# Side-chain replacements in a minibinder against a phenylacetic acid degradation protein

Target sequence: MSDATAPQSGSADAAAVVQHLMERDAFSQWMGVEVLEAAVGRSVLRMPVRADMVNGFGTLHGGVLFAFADSAFAFSTNAGGFLSVAVDCSISFPVAVRPGDVLTATAVEQSTTNRLAFCEVNVTNQDAVTVGYFRGTVYRTTRPHVVGQAIGAA

Starting binder sequence: SVTYNFYIEVNGVYVYAQMTFYKSKDKDGNEITMIKLRAFDANGDSDEVEFTLDDLKEMLELFKKEGLSALDRLKYLVRAALLLLAMRQ

The target was a bacterial phenylacetic acid degradation protein, and the binder was an 89-residue minibinder. At the site, the target's strands presented a largely hydrophobic surface of Val85, Ala86, Val87, Leu116, Phe118, Thr137, Val138 and Tyr139, along with the charged Asp88 and Arg135. Its loops added Leu83, Thr113, Asn114, Arg115, Thr141 and Arg143.

All structures and binding effects described here were computed, not measured. Each trial altered the working design, meaning the best binder up to that point.

## Trial 1

With Phe63 to Tyr in helix 1 and Leu84 to Glu in helix 2, the binder was expected to bind less tightly than the starting design. Both replacements made hydrophobic positions more polar, but neither binder could be placed reliably on the target, so contacts offered no explanation.

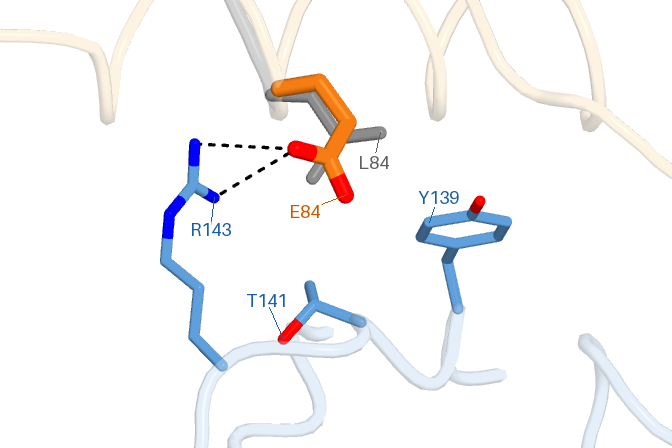
Leu84 to Glu near target Tyr139, Thr141 and Arg143, with the old binder laid onto the new pose, the old side chain gray, the new one orange and target residues blue. Each close-up shows one of several predicted models, with close polar atoms joined by dashes; a bond that most other predictions lack is treated as absent in the text.

## Trial 2

Glu50 to Met in strand 4, with Leu62 to Trp in helix 1, weakened predicted affinity. The pair removed a charge and added a bulky ring. With the binding geometry still uncertain, neither could be singled out.

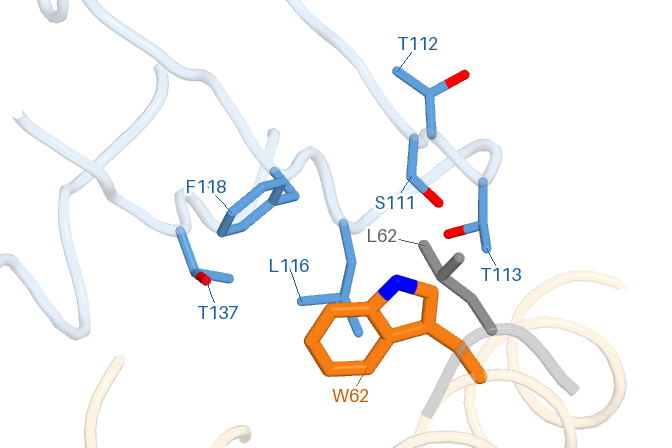
Leu62 to Trp near target Thr113, Leu116 and Phe118.

## Trial 3

Asp55 to Lys and Phe63 to Asp, both in helix 1, seemed to hurt modelled binding. One reversed a charge, and the other traded an aromatic ring for a carboxylate that generally suits mid-helix positions poorly. No dependable pose showed which mattered.

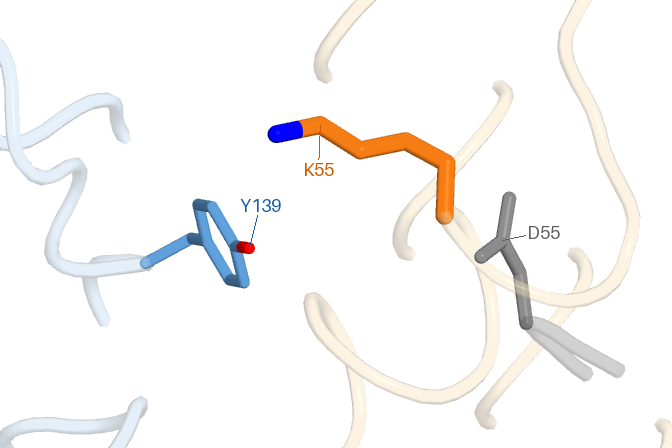
Asp55 to Lys with target Tyr139, the old binder superimposed on the new pose.

## Trial 4

With Glu48 to Asp in strand 4 and Leu84 to Glu installed, the design was predicted to be an inferior binder. Its placement remained unresolved. Glu84 had now appeared in two losing pairs, which suggested, without proving, that a charge was unwelcome there.

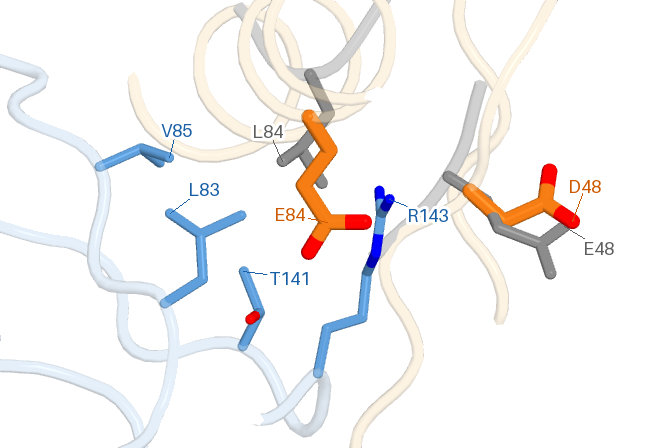
Leu84 to Glu and Glu48 to Asp, with target Leu83, Val85, Thr141 and Arg143.

## Trial 5

With Arg79 to Val and Leu84 to His, both in helix 2, looser binding was expected. There were again no trustworthy contacts, though every pair that made position 84 more polar had fared worse.

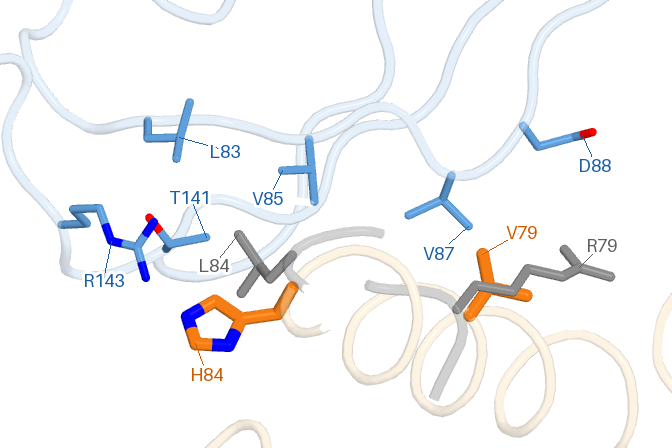
Leu84 to His and Arg79 to Val, with target Val85, Val87, Asp88 and Thr141.

## Trial 6

Asp47 to Lys in strand 4, with Ala80 to Met in helix 2, lowered computed affinity. Either the reversed charge or the longer side chain could have been responsible, and the uncertain pose could not distinguish them.

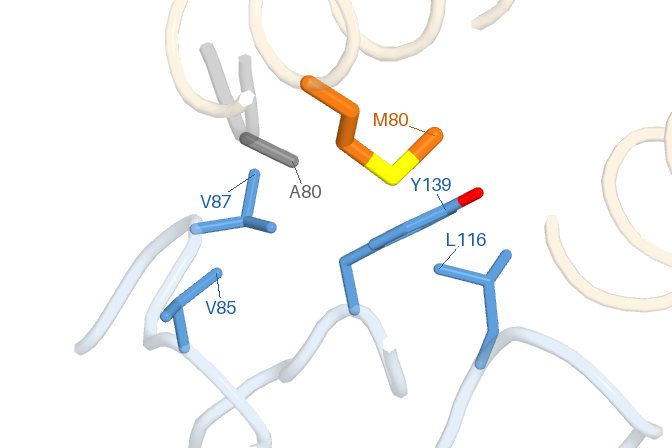
Ala80 to Met near target Val85, Val87, Leu116 and Tyr139.

## Trial 7

Phe63 to Val alone appeared to harm predicted binding. Valine offers less hydrophobic surface than phenylalanine and is a poorer helix former, but no reliable interface was available to test either idea.

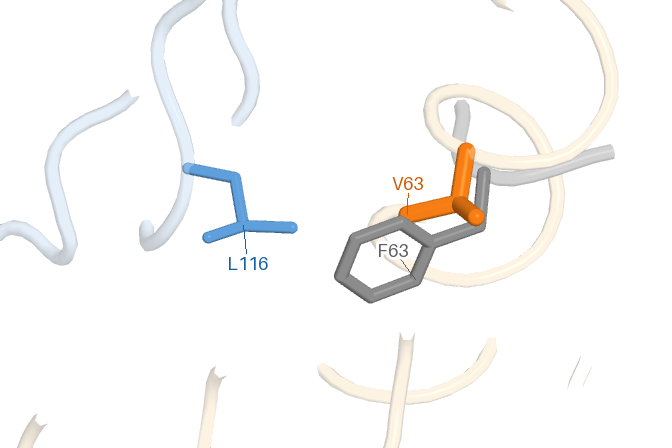
Phe63 to Val beside target Leu116.

## Trial 8

With Arg79 to Gln installed, the design was predicted to be a roughly equivalent binder. This variant did take a definite pose, in which Gln79 rested against target Val87 and hydrogen-bonded to its backbone. Those contacts brought no clear advantage, and the starting sequence remained the working design.

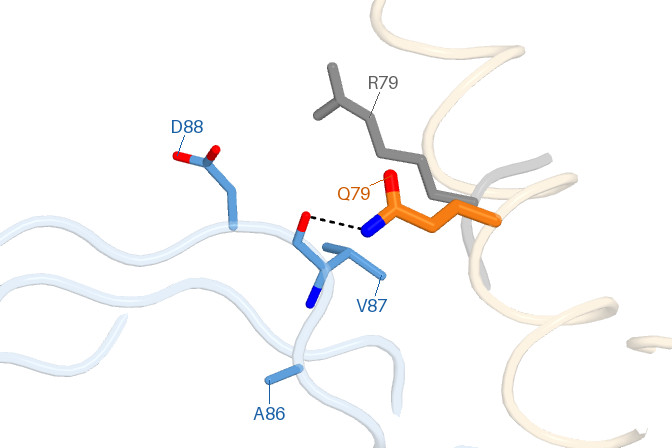
Arg79 to Gln near target Ala86, Val87 and Asp88.

## Trial 9

With Glu48 to Tyr and Leu62 to Thr, the binder was expected to hold the target less tightly. The strand gained a ring and the helix a small, polar, branched residue. Without a credible pose, the cause stayed open.

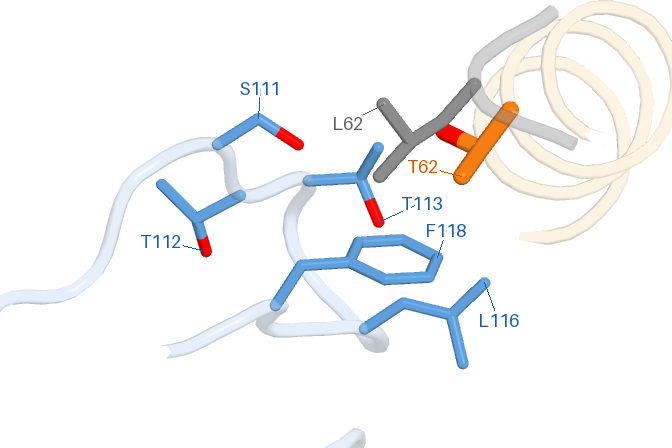
Leu62 to Thr near target Thr113, Leu116 and Phe118.

## Trial 10

Asp47 to Gln, with Glu58 to Ser in helix 1, reduced predicted affinity. Each removed a negative charge, but the complex was too poorly defined to tie the loss to a contact.

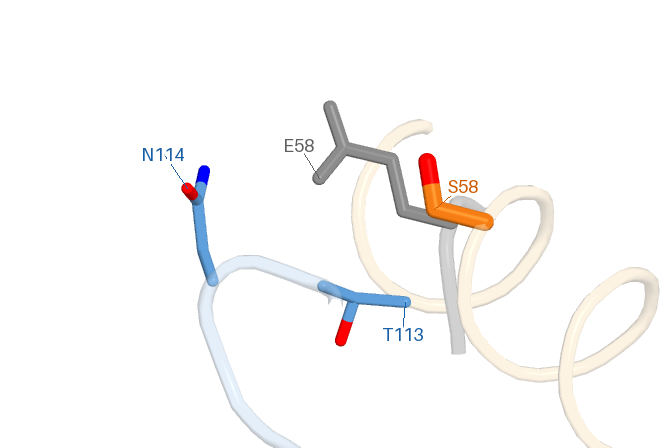
Glu58 to Ser beside target Thr113 and Asn114.

## Trial 11

Leu62 to Ala, with Leu83 to Val in the binder's helix 2, seemed to help modelled binding greatly. The binder now took a well-defined position, with Ala62 against target Phe118 and Val83 against target Val85. Smaller nonpolar side chains may have let both helices settle onto the target's strands, although the individual contributions were not separated. This variant became the working design.

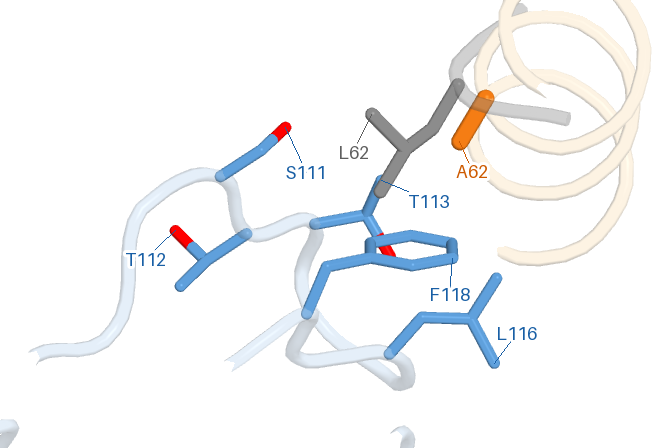
Leu62 to Ala near target Thr113, Leu116 and Phe118.

## Trial 12

With Glu58 to Thr and Val83 to Leu installed, the prediction was for a poorer binder. Thr58 still touched target Thr113 but lacked the hydrogen bond that the longer glutamate had made to the backbone of target Asn114. Binder Leu83 met target Val85, as valine had.

Elsewhere, binder Phe63 gained contact with target Phe118, and binder Arg79 hydrogen-bonded to the backbone of target Val87. The lost bond at 58 or the added bulk at 83 presumably outweighed these gains, and neither replacement was kept.

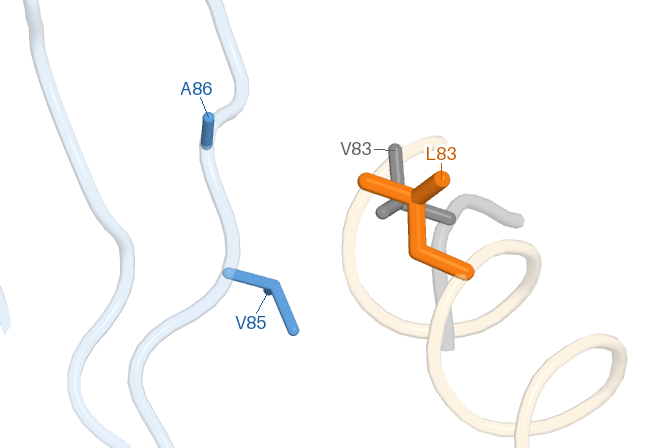
Val83 to Leu beside target Val85 and Ala86.

## Trial 13

With Phe63 to Val, plus Tyr76 to Leu in helix 2, the binder was expected to bind about as tightly as before. Phe63 had leaned on target Leu116, whereas Val63 only grazed Leu116 and Phe118. Tyr76 had covered target Val87, Leu116 and Thr137, hydrogen-bonding to Thr137 and the Val138 backbone, while Leu76 kept only the packing against Thr137. Binder Ala62 also lost touch with target Phe118.

The thinner contacts did not explain the level outcome, though they hinted that the tyrosine's hydrogen bonds gave little net benefit. The working design stayed unchanged.

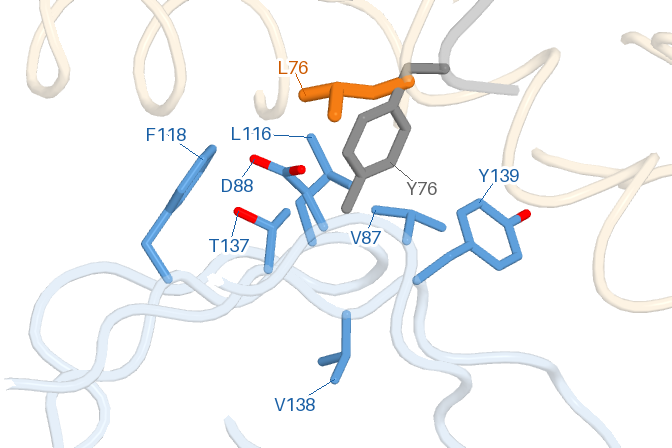
Tyr76 to Leu among target Val87, Leu116, Thr137 and Val138.

## Trial 14

Arg73 to Leu in helix 2 greatly improved predicted affinity. Neither residue made a lasting contact with the target, so direct interactions could not account for the gain. Leucine may instead have steadied the binder's own fold or the position of this helix. The replacement was carried forward.

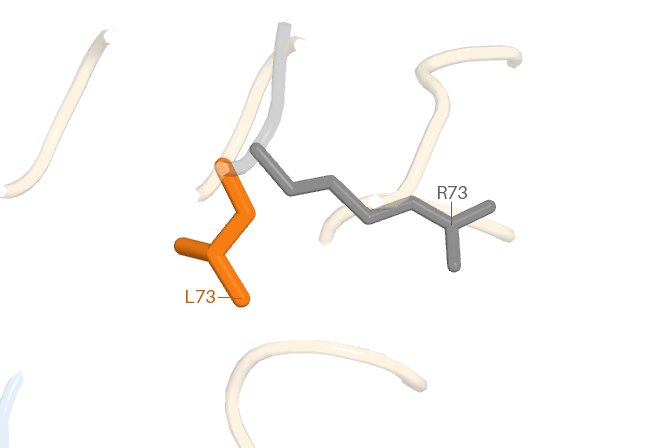
Arg73 to Leu, with no target residue near enough to be drawn.

## Trial 15

Glu48 to Tyr and Tyr76 to Phe appeared to benefit computed binding. Position 48 kept its hydrogen bond to target Arg143, made through the binder's backbone and so available to either residue. Phe76 gave up the hydrogen bonds to target Thr137 and Val138, retained packing against Val87, Leu116 and Thr137, and touched Tyr139 in place of Val138.

Burying a hydroxyl means stripping water from it, so a plain ring may have suited this mostly nonpolar patch better. Tyr48 could also have contributed, and both entered the working design.

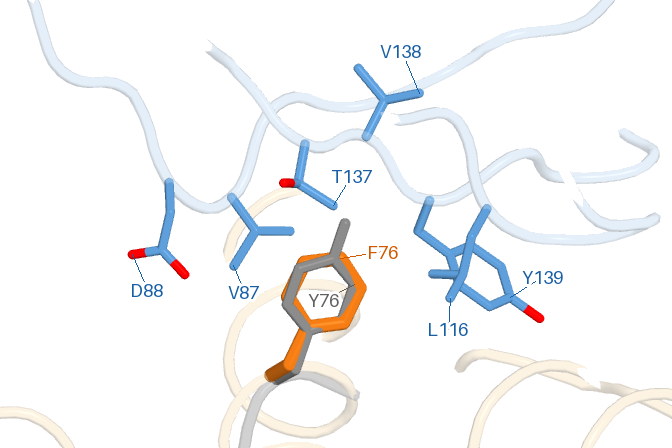
Tyr76 to Phe among target Val87, Leu116, Thr137, Val138 and Tyr139.

## Trial 16

With Arg79 to Val installed, the design was modelled as a comparable binder. Valine preserved the contact with target Val87 but lost the salt bridge to target Asp88. That bridge probably added little, as is common when water competes for the charges. The working design retained Arg79.

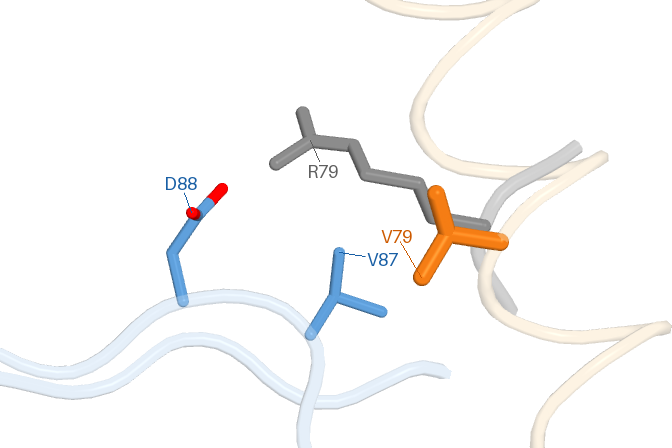
Arg79 to Val beside target Val87 and Asp88.

## Trial 17

With Phe76 to Leu, the binder was expected to bind less tightly. Leucine still reached target Val87, but no longer Leu116, Thr137 or Tyr139. Binder Glu66 also lost its contact with target Phe118 and its salt bridge to target Arg135, and binder Arg79 came away from target Val87.

The broad ring apparently spanned this patch and helped seat neighboring residues. Leucine had been tolerated in trial 13, but there it replaced tyrosine, whose hydroxyl may have offset the ring's advantage, and the binder differed elsewhere too. Phe76 was retained.

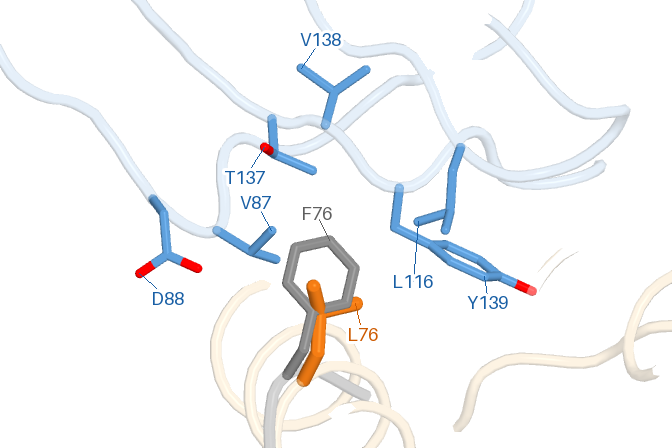
Phe76 to Leu among target Val87, Leu116, Thr137 and Tyr139.

## The final design and what the target wants

The best design was that of trial 15, predicted to bind far better than the start. It carried Glu48 to Tyr, Leu62 to Ala, Arg73 to Leu, Tyr76 to Phe and Leu83 to Val.

Final binder sequence: SVTYNFYIEVNGVYVYAQMTFYKSKDKDGNEITMIKLRAFDANGDSDYVEFTLDDLKEMLEAFKKEGLSALDLLKFLVRAALVLLAMRQ

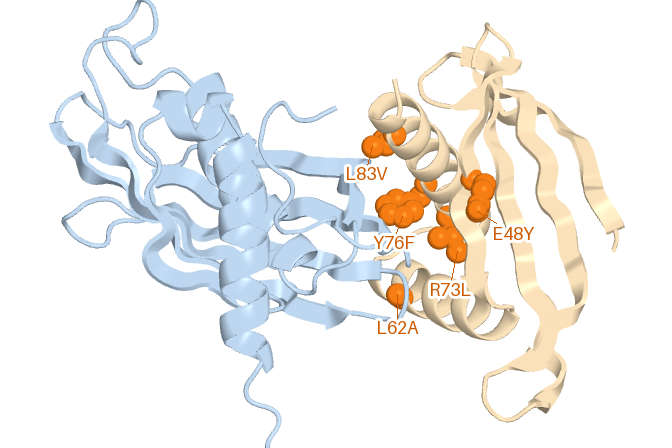
The whole final complex, with the target pale blue, the binder pale orange and side chains that differ from the start as orange spheres.

The predictions favored a nonpolar face on helix 2, with phenylalanine at 76 spanning target Val87, Leu116, Thr137 and Tyr139. Binder Leu77 and Ala80 also met target Tyr139, while binder Val83, Leu84 and Met87 gathered around target Val85. From helix 1, Met59 and Phe63 lay against target Leu116. Small side chains at binder positions 62 and 83 were strongly favored as a pair, as was leucine at 73, outside the contact surface.

Polar contacts surrounded this core. Binder Asp47, Asp55 and Glu66 formed salt bridges with target Arg143, Arg115 and Arg135, respectively, and binder Glu58 bonded to the backbone of target Asn114. Acidic side chains therefore seemed well suited to these positions, though none was tested alone. Strand 4 used its backbone at 48 and 50 to hydrogen-bond to target Arg143 and Tyr139.

The predictions argued against trading Phe76 for leucine. Less firmly, because the evidence came from paired replacements, they disfavored bulk at binder positions 62, 80 and 83, polar residues at 62 and 84, and loss of the acids at 47, 55 and 58. They placed little value on a salt bridge from position 79 or side-chain hydrogen bonds from position 76.